# Mutating a nanobody against an acyl-CoA thioesterase

The target is an acyl-CoA thioesterase from Actinomycetota.

Target sequence: MLYEHRIRIRYGECDMQRVVFNAHYLAYCDDAVDCWMRQTLGGDLHEVGFDCMVKRAEITWMRGATFGNDMVVRLGVTKFGVTSFEVLAEGFINGDEKSFEANLLYVSTVPGEAKATPVPAFVREKLGAYSR

Starting nanobody, numbered sequentially along the chain: QVQLVESGGGLVQAGGSLRLSCAASGSHLAILRMGWYRQAPGKQREVVATSSIIGTIYYADSVKGRFTISRDNDKNTVDLQMNNLKPEDTADYYCRARVLGGGLRFRYYWGQGTQVTVSS

Computed backbone of the complex, before any changes:
Amino acid sequence: MLYEHRIRIRYGECDMQRVVFNAHYLAYCDDAVDCWMRQTLGGDLHEVGFDCMVKRAEITWMRGATFGNDMVVRLGVTKFGVTSFEVLAEGFINGDEKSFEANLLYVSTVPGEAKATPVPAFVREKLGAYSR
Amino acid sequence: QVQLVESGGGLVQAGGSLRLSCAASGSHLAILRMGWYRQAPGKQREVVATSSIIGTIYYADSVKGRFTISRDNDKNTVDLQMNNLKPEDTADYYCRARVLGGGLRFRYYWGQGTQVTVSS
Repeated sequence: MLYEHRIRIRYGECDMQRVVFNAHYLAYCDDAVDCWMRQTLGGDLHEVGFDCMVKRAEITWMRGATFGNDMVVRLGVTKFGVTSFEVLAEGFINGDEKSFEANLLYVSTVPGEAKATPVPAFVREKLGAYSR
Repeated sequence: QVQLVESGGGLVQAGGSLRLSCAASGSHLAILRMGWYRQAPGKQREVVATSSIIGTIYYADSVKGRFTISRDNDKNTVDLQMNNLKPEDTADYYCRARVLGGGLRFRYYWGQGTQVTVSS
């Protein structure tokens, strides 16, 4: 099954313009993944004993989202490695118009450190329920 | 690097109110999420409330209806209005930020904390 996250795009609320082009879509993905993990794992990552970071993000744009759109981000795991997992995020506007897709490579880390560690079994089981 | 400075803690009677403020400074591409965590003596640090750069808000069940988080993306500040305070809200309160830094790397920063004591 897929996880869905709704974002209202707000004019002037994202201060991403210090970043060259399209960093807003990374913020959309981060927000969707944060909500997904919090809801699916039963709490804030700090509280549930899990941590991770994005190692790679590959974004393909089909149609730009604009102020006033509602966006739905659909998430699913595409692959588990030993210390990593990949997520496909798809953003839709106007109900069914695909705006972007992002392939996100996450690395499971020791909480509070940038050190890779095997994906915990409970994370693999619970996030893996949202597979593509 | 990002630095977080909290303010607004103190001693208050039960039923009272306090407002905490956290300001972020330093080099970053974006501060994706800011929030408040707390740690009571002898307990683990727990989330209180968070606000994302795109306006998604989370509250712990224990504070819903009593606390209000607000964020100013232009100033990179996050405030926590705490109403109807109870002795069990006594804790050190920490600001936390999830930051997109240079090289598109995500990093977490913590403030030094501000103490809230609610007397009965």

All structures and binding outcomes here are computed predictions, with no laboratory measurement behind them.

## CDR3 beside target Leu26

The first design carries p.Leu104Gly in the binder's CDR3 and is predicted to bind more tightly than the start. Leu104 only grazes target Leu26, and glycine makes no lasting contact. The pose shifts, however: binder Arg96 and Arg98 gain salt bridges to target Asp51 and Asp34, respectively, and binder Leu100 settles against target Leu26. Glycine's small size and flexible backbone may let its neighbors find better positions. The mutation is carried forward.

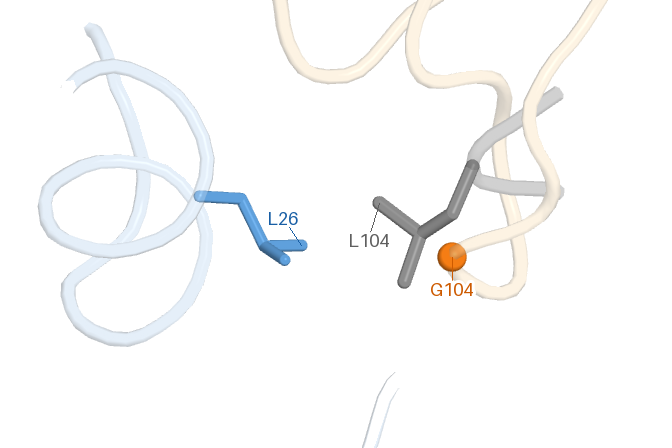
Binder mutation p.Leu104Gly beside target Leu26, with the old side chain in gray, the new residue in orange and the target in blue. Dashes in these pictures mark polar contacts in a single prediction; only those that persist from model to model count as bonds in the text.

## CDR residues facing target Ala27 to Asp31

With p.Ile54Tyr in CDR2, predicted affinity is far lower than for the best design so far. Binder Ile54 rests against target Ile7, Tyr28 and Asp31, whereas the tyrosine variant cannot be placed reliably on the target. The larger ring may be hard to accommodate in this version of the binder, but there are no new contacts to confirm that.

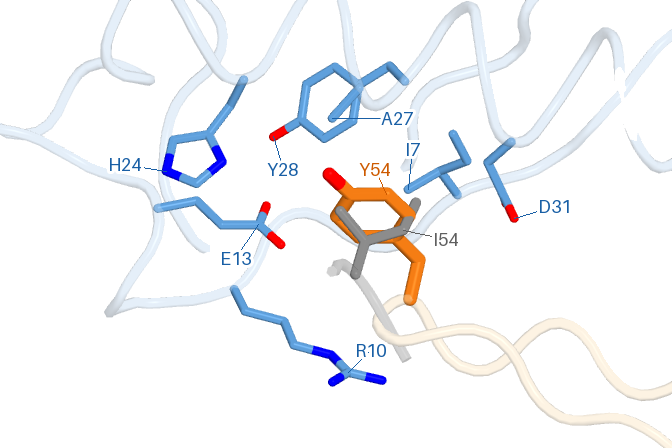
Binder mutation p.Ile54Tyr among target residues including Ile7, Tyr28 and Asp31.

Also in CDR2, p.Thr56Ser is expected to give a weaker binder. Thr56 both hydrogen-bonds to target Asp31 and presses against it. Serine keeps the hydrogen bond but loses the packing, which suggests that threonine's methyl group is useful here.

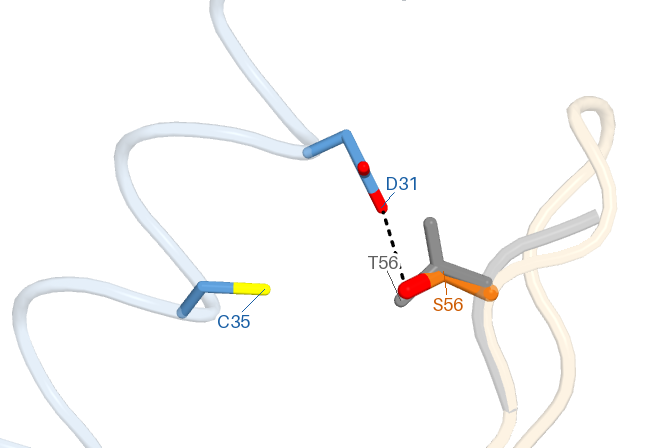
Binder mutation p.Thr56Ser with target Asp31 and Cys35.

The CDR1 mutation p.Leu32Val ranks far lower than the best design so far. Binder Leu32 lies against target Ala27 and Asp30, and with valine no dependable binding arrangement emerges. The shorter side chain may fill this space poorly while the surrounding binder residues stay as they are.

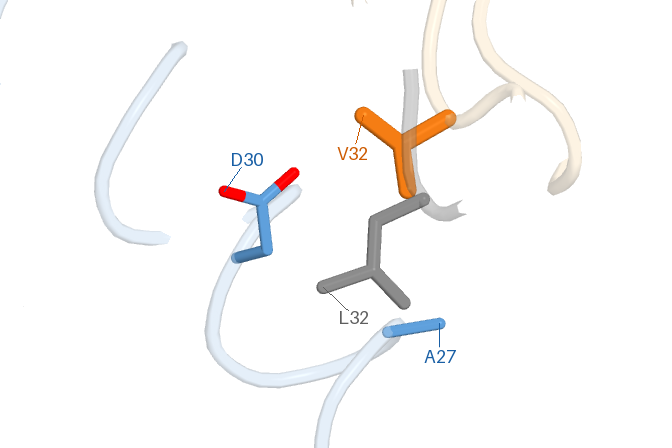
Binder mutation p.Leu32Val with target Ala27 and Asp30.

Combining these as p.Leu32Val+p.Ile54Tyr+p.Thr56Ser is computed to be highly unfavorable. The original residues together cover target Ile7, Ala27, Tyr28, Asp30 and Asp31, and the variant has no trustworthy pose. These mutations do not compensate for one another.

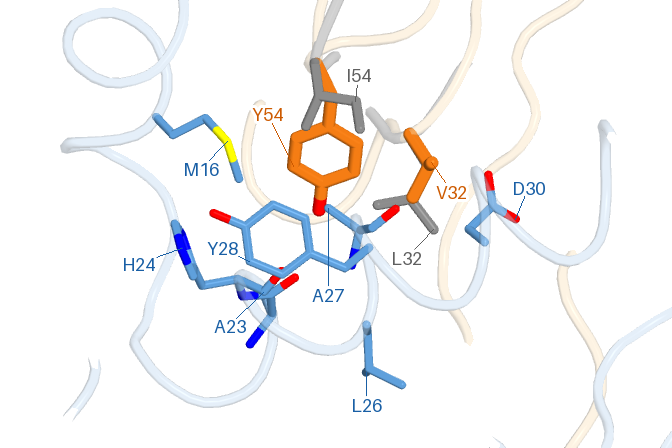
Binder mutations p.Leu32Val+p.Ile54Tyr, with the variant laid onto the earlier pose near target Ala27, Tyr28 and Asp30.

The next design, p.Leu32Val+p.Ile54Tyr+p.Arg98Lys, ranks higher and becomes the best design so far. In a shifted pose, binder Tyr54 keeps the contacts with target Ile7, Tyr28 and Asp31 and extends to Glu13 and Ala27. Binder Val32 retains only target Ala27. In CDR3, Lys98 preserves the salt bridge to target Asp30 but not the one to Asp34.

Elsewhere, binder Phe106 gains packing against target Asp30, while binder Arg96 and Tyr108 lose their contacts with target Asp51 and Met53, respectively. Two mutations that are very costly alone thus belong to a favorable combination, plausibly because the new pose suits them. All three are carried forward.

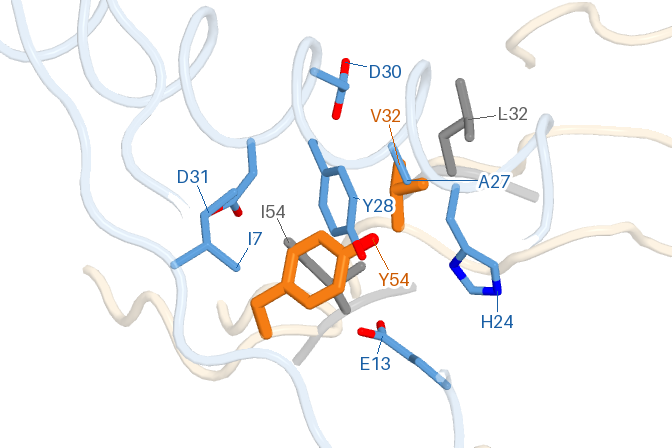
Binder mutations p.Leu32Val+p.Ile54Tyr with target Ile7, Glu13, Ala27, Tyr28, Asp30 and Asp31.

## The CDR2 tip and the contacts with target Asp30

Predicted affinity is essentially unchanged by p.Ile53Leu in CDR2. Binder Ile53 just brushes target Arg10, and leucine brushes Arg10 and Glu13. Exchanging similar hydrophobic side chains seems to matter little where contact is so light, and Ile53 stays.

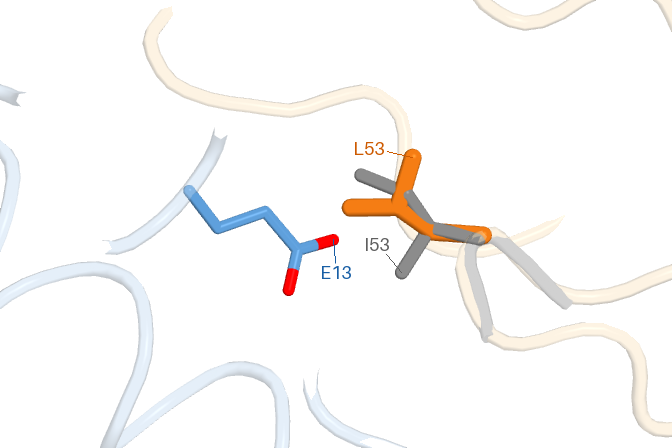
Binder mutation p.Ile53Leu beside target Glu13.

The design p.Arg33Lys+p.Tyr54Arg+p.Phe106Leu is predicted to bind far more weakly. It alters every CDR, replacing the arginine that forms salt bridges with target Asp30 and Asp34, the broadly packed tyrosine, and the phenylalanine that covers target Leu26 and Asp30. No reliable complex results, and the loss cannot be assigned to any one mutation.

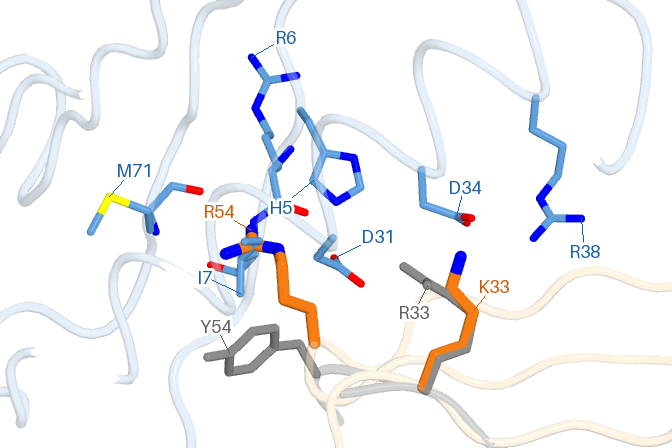
Binder mutations p.Arg33Lys+p.Tyr54Arg, with the variant laid onto the earlier pose near target Ile7, Asp31, Asp34 and Arg38.

On its own, p.Tyr54Pro ranks lower than the best design so far. Proline still meets target Ile7, Tyr28 and Asp31 but no longer reaches Glu13 or Ala27. The smaller footprint probably accounts for the drop, despite a new contact between binder Arg45 and target His46.

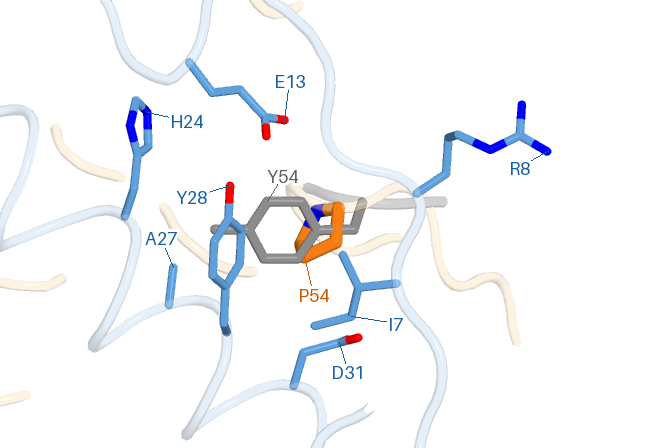
Binder mutation p.Tyr54Pro with target Ile7, Glu13, Ala27, Tyr28 and Asp31.

Restoring the original CDR3 residue with p.Lys98Arg sharply lowers predicted affinity. Binder Lys98 lies against target Asp30 and pairs with its charge, while the arginine variant has no convincing pose despite being equally positive. This reversal isolates one part of the earlier combination: with Val32 and Tyr54 present, the binder depends on lysine rather than arginine at position 98. Arginine's broader guanidinium group may not suit the arrangement those residues need.

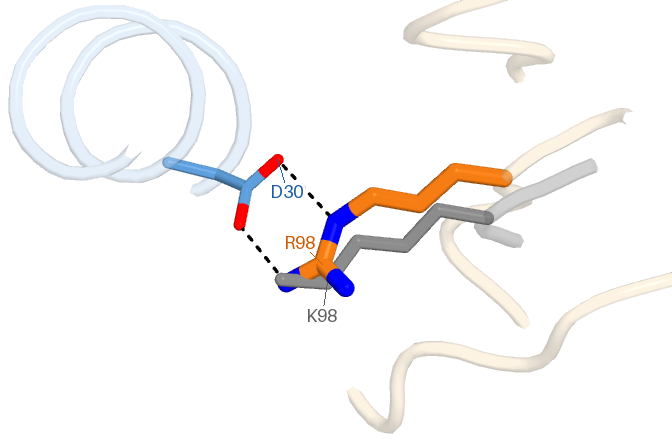
Binder mutation p.Lys98Arg beside target Asp30.

## Polar contacts with target Asp31 and Asp34

In CDR2, p.Thr56Ile is expected to make a much weaker binder. The Thr56 hydroxyl donates a hydrogen bond to target Asp31, and the isoleucine variant cannot be positioned with confidence. Isoleucine is branched like threonine but bulkier, and it offers the carboxylate no polar partner. Alongside the milder loss with serine in an earlier background, this suggests that the hydroxyl matters most.

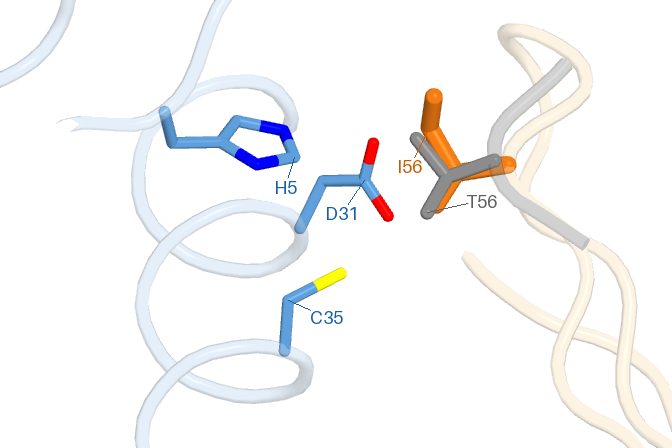
Binder mutation p.Thr56Ile with target His5, Asp31 and Cys35.

The nearby p.Ser52Ala is computed to be unfavorable. Binder Ser52 also hydrogen-bonds to target Asp31, which alanine scarcely reaches, and binder Tyr54 loses its packing on that aspartate too. New hydrogen bonds, from binder Arg33 to the target Asp30 backbone and from binder Tyr54 to target His24, apparently do not make up the difference.

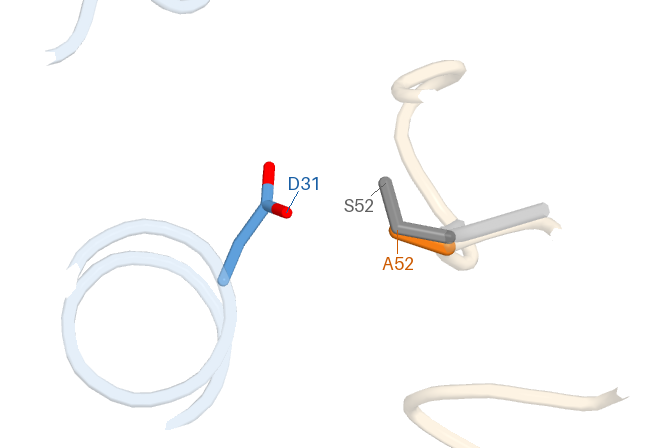
Binder mutation p.Ser52Ala beside target Asp31.

With p.Arg33Ile in CDR1, the design ranks far lower. Binder Arg33 forms salt bridges with target Asp30 and Asp34, although it also sits near the positive target Arg38. Isoleucine leaves the complex without a credible pose. Losing the attraction to the aspartates probably outweighs any relief from repulsion.

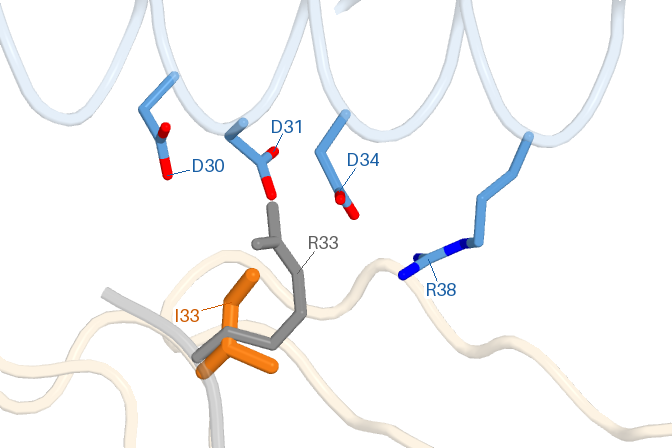
Binder mutation p.Arg33Ile with target Asp30, Asp31, Asp34 and Arg38.

A polar replacement, p.Arg33Gln, is also predicted to bind much more weakly. Glutamine hydrogen-bonds to target Asp34 but cannot form salt bridges. Packing is lost between binder Val32, Lys98 and Phe106 and target Ala27, Asp30 and Leu26, respectively. Binder Thr56 gains a hydrogen bond to target His5, while binder Arg96 comes near the like-charged target Arg38. Polarity alone appears to be a poor substitute for arginine on this acidic surface.

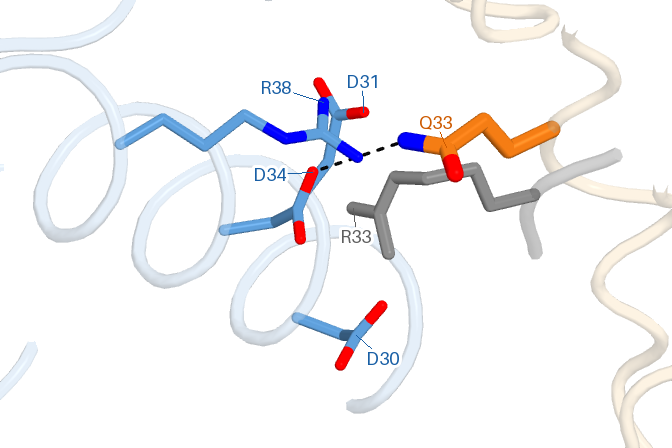
Binder mutation p.Arg33Gln with target Asp30, Asp31, Asp34 and Arg38.

## The target helix around Ala23 and Leu26

Predicted affinity falls steeply with p.Leu100Thr in CDR3. Binder Leu100 covers target Ala23 and Leu26, and the threonine variant yields no well-defined complex. A shorter, more polar side chain is likely a poor match for this hydrophobic patch.

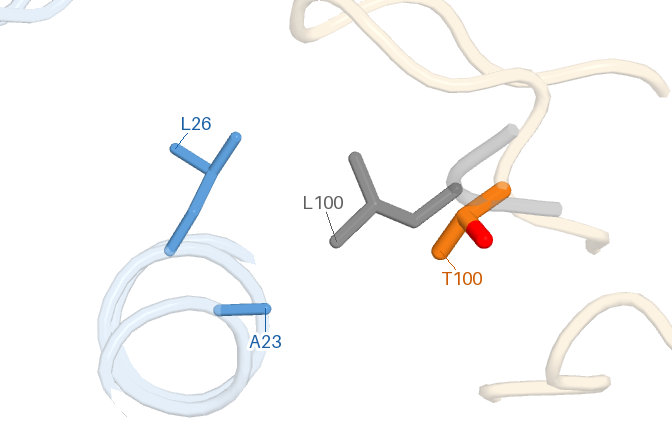
Binder mutation p.Leu100Thr with target Ala23 and Leu26.

The combination p.Leu29Ile+p.Tyr54Trp+p.Gly104Glu ranks lower than the best design so far. In CDR1, Ile29 turns a glancing contact with target Ala23 into packing, while Glu104 in CDR3 only skims target Ala23 and Leu26. Binder Trp54 keeps tyrosine's contacts, adds target Arg10 and hydrogen-bonds to target Glu13. Binder Ile53 now packs against target Arg10 as well.

Against these gains, binder Ser52 and Thr56 lose their hydrogen bonds to target Asp31, binder Leu100 leaves target Ala23, and binder Arg96 approaches the positive target Arg38. The added packing may come at the cost of more valuable interactions, though no single mutation can be blamed.

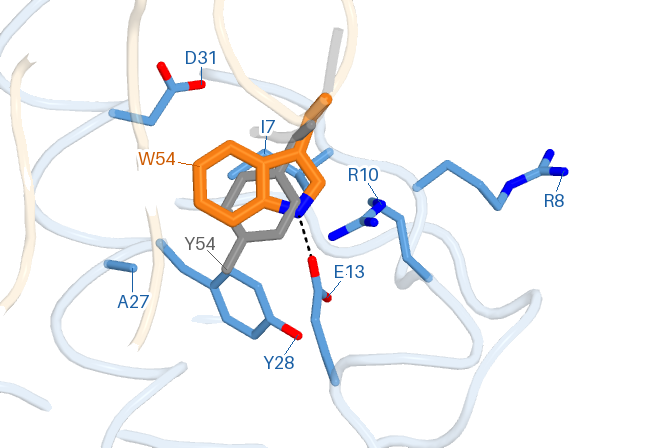
Binder mutation p.Tyr54Trp with target Ile7, Arg10, Glu13, Ala27, Tyr28 and Asp31.

In CDR1, p.Ala30Ile is expected to give a stronger binder and is carried forward. Binder Ala30 has no persistent contact, whereas isoleucine reaches target Ala23, His24 and Ala27. Binder Val32 also gains packing on target Asp30, and binder Tyr54 now both touches and hydrogen-bonds to target His24. A close approach between like charges, binder Glu46 and target Glu47, disappears. The larger hydrophobic side chain seems to fill unused space and help its neighbors settle.

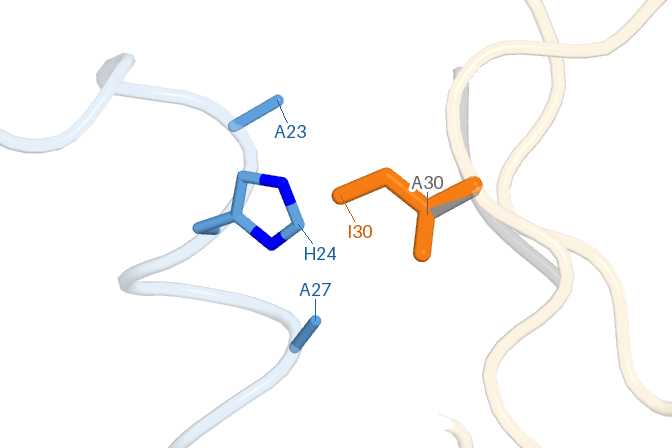
Binder mutation p.Ala30Ile with target Ala23, His24 and Ala27.

The CDR3 mutation p.Phe106His is computed to be strongly unfavorable. Binder Phe106 spans target Leu26 and Asp30; histidine keeps Asp30 and hydrogen-bonds to it, but gives up Leu26. Binder Ile30 loses target His24 and Ala27, and binder Arg33 loses its salt bridge to target Asp30. New packing of binder Tyr37 on target Asp44 and a salt bridge from binder Lys98 to target Asp34 do not compensate. The nonpolar ring may help hold the wider interface in place.

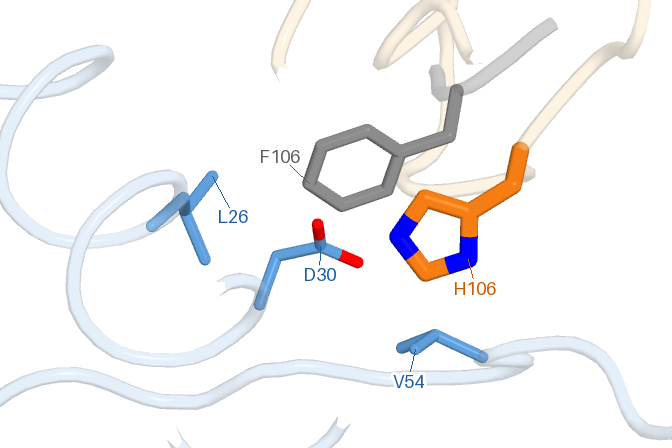
Binder mutation p.Phe106His with target Leu26, Asp30 and Val54.

## The interface as a whole

The best design overall carries p.Ala30Ile+p.Leu32Val+p.Ile54Tyr+p.Arg98Lys+p.Leu104Gly. It is predicted to bind far more tightly than the start, and its interface is modelled with confidence.

Final sequence: QVQLVESGGGLVQAGGSLRLSCAASGSHLIIVRMGWYRQAPGKQREVVATSSIYGTIYYADSVKGRFTISRDNDKNTVDLQMNNLKPEDTADYYCRAKVLGGGGRFRYYWGQGTQVTVSS

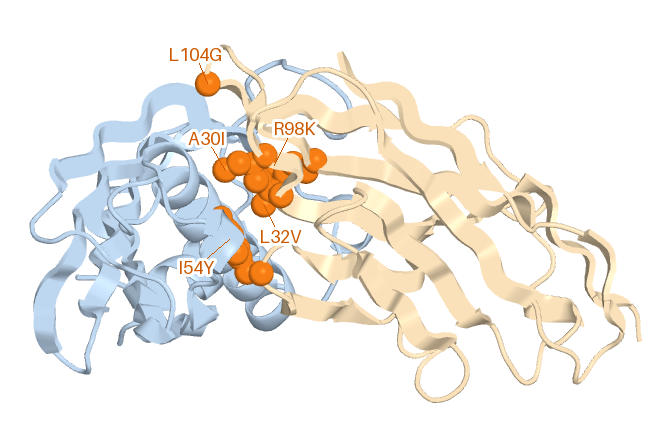
The whole final complex, with the target in pale blue, the binder in pale orange and side chains that differ from the start as orange spheres.

The predictions favor a binder that meets the target's acidic helix with specific charged and polar groups. Binder Arg33 pairs with target Asp30, Asp31 and Asp34, binder Lys98 pairs with target Asp30, and the hydroxyls of binder Ser52 and Thr56 hold target Asp31.

Around this center, they favor hydrophobic side chains at binder Ile30, Leu100 and Phe106, which together cover target Ala23, His24, Leu26 and Ala27. Binder Tyr54 spreads from target Ile7 and Glu13 to Tyr28 and Asp31, but its predicted advantage over isoleucine appears only as part of a set with Val32 and Lys98. Glycine is preferred to leucine at binder position 104, and position 53 accepts either isoleucine or leucine. Binder Tyr37, Val47 and Tyr58 add contacts around target Arg38, Asp44 and Glu47, though no mutation tests them.

The predictions argue against neutralizing binder position 33, removing the hydroxyls at 52 or 56, trimming Thr56 to serine, putting proline at 54, making 100 or 106 more polar, or restoring Arg98 alongside Val32 and Tyr54. They favor extra packing where it leaves the polar contacts with the target's acidic helix intact.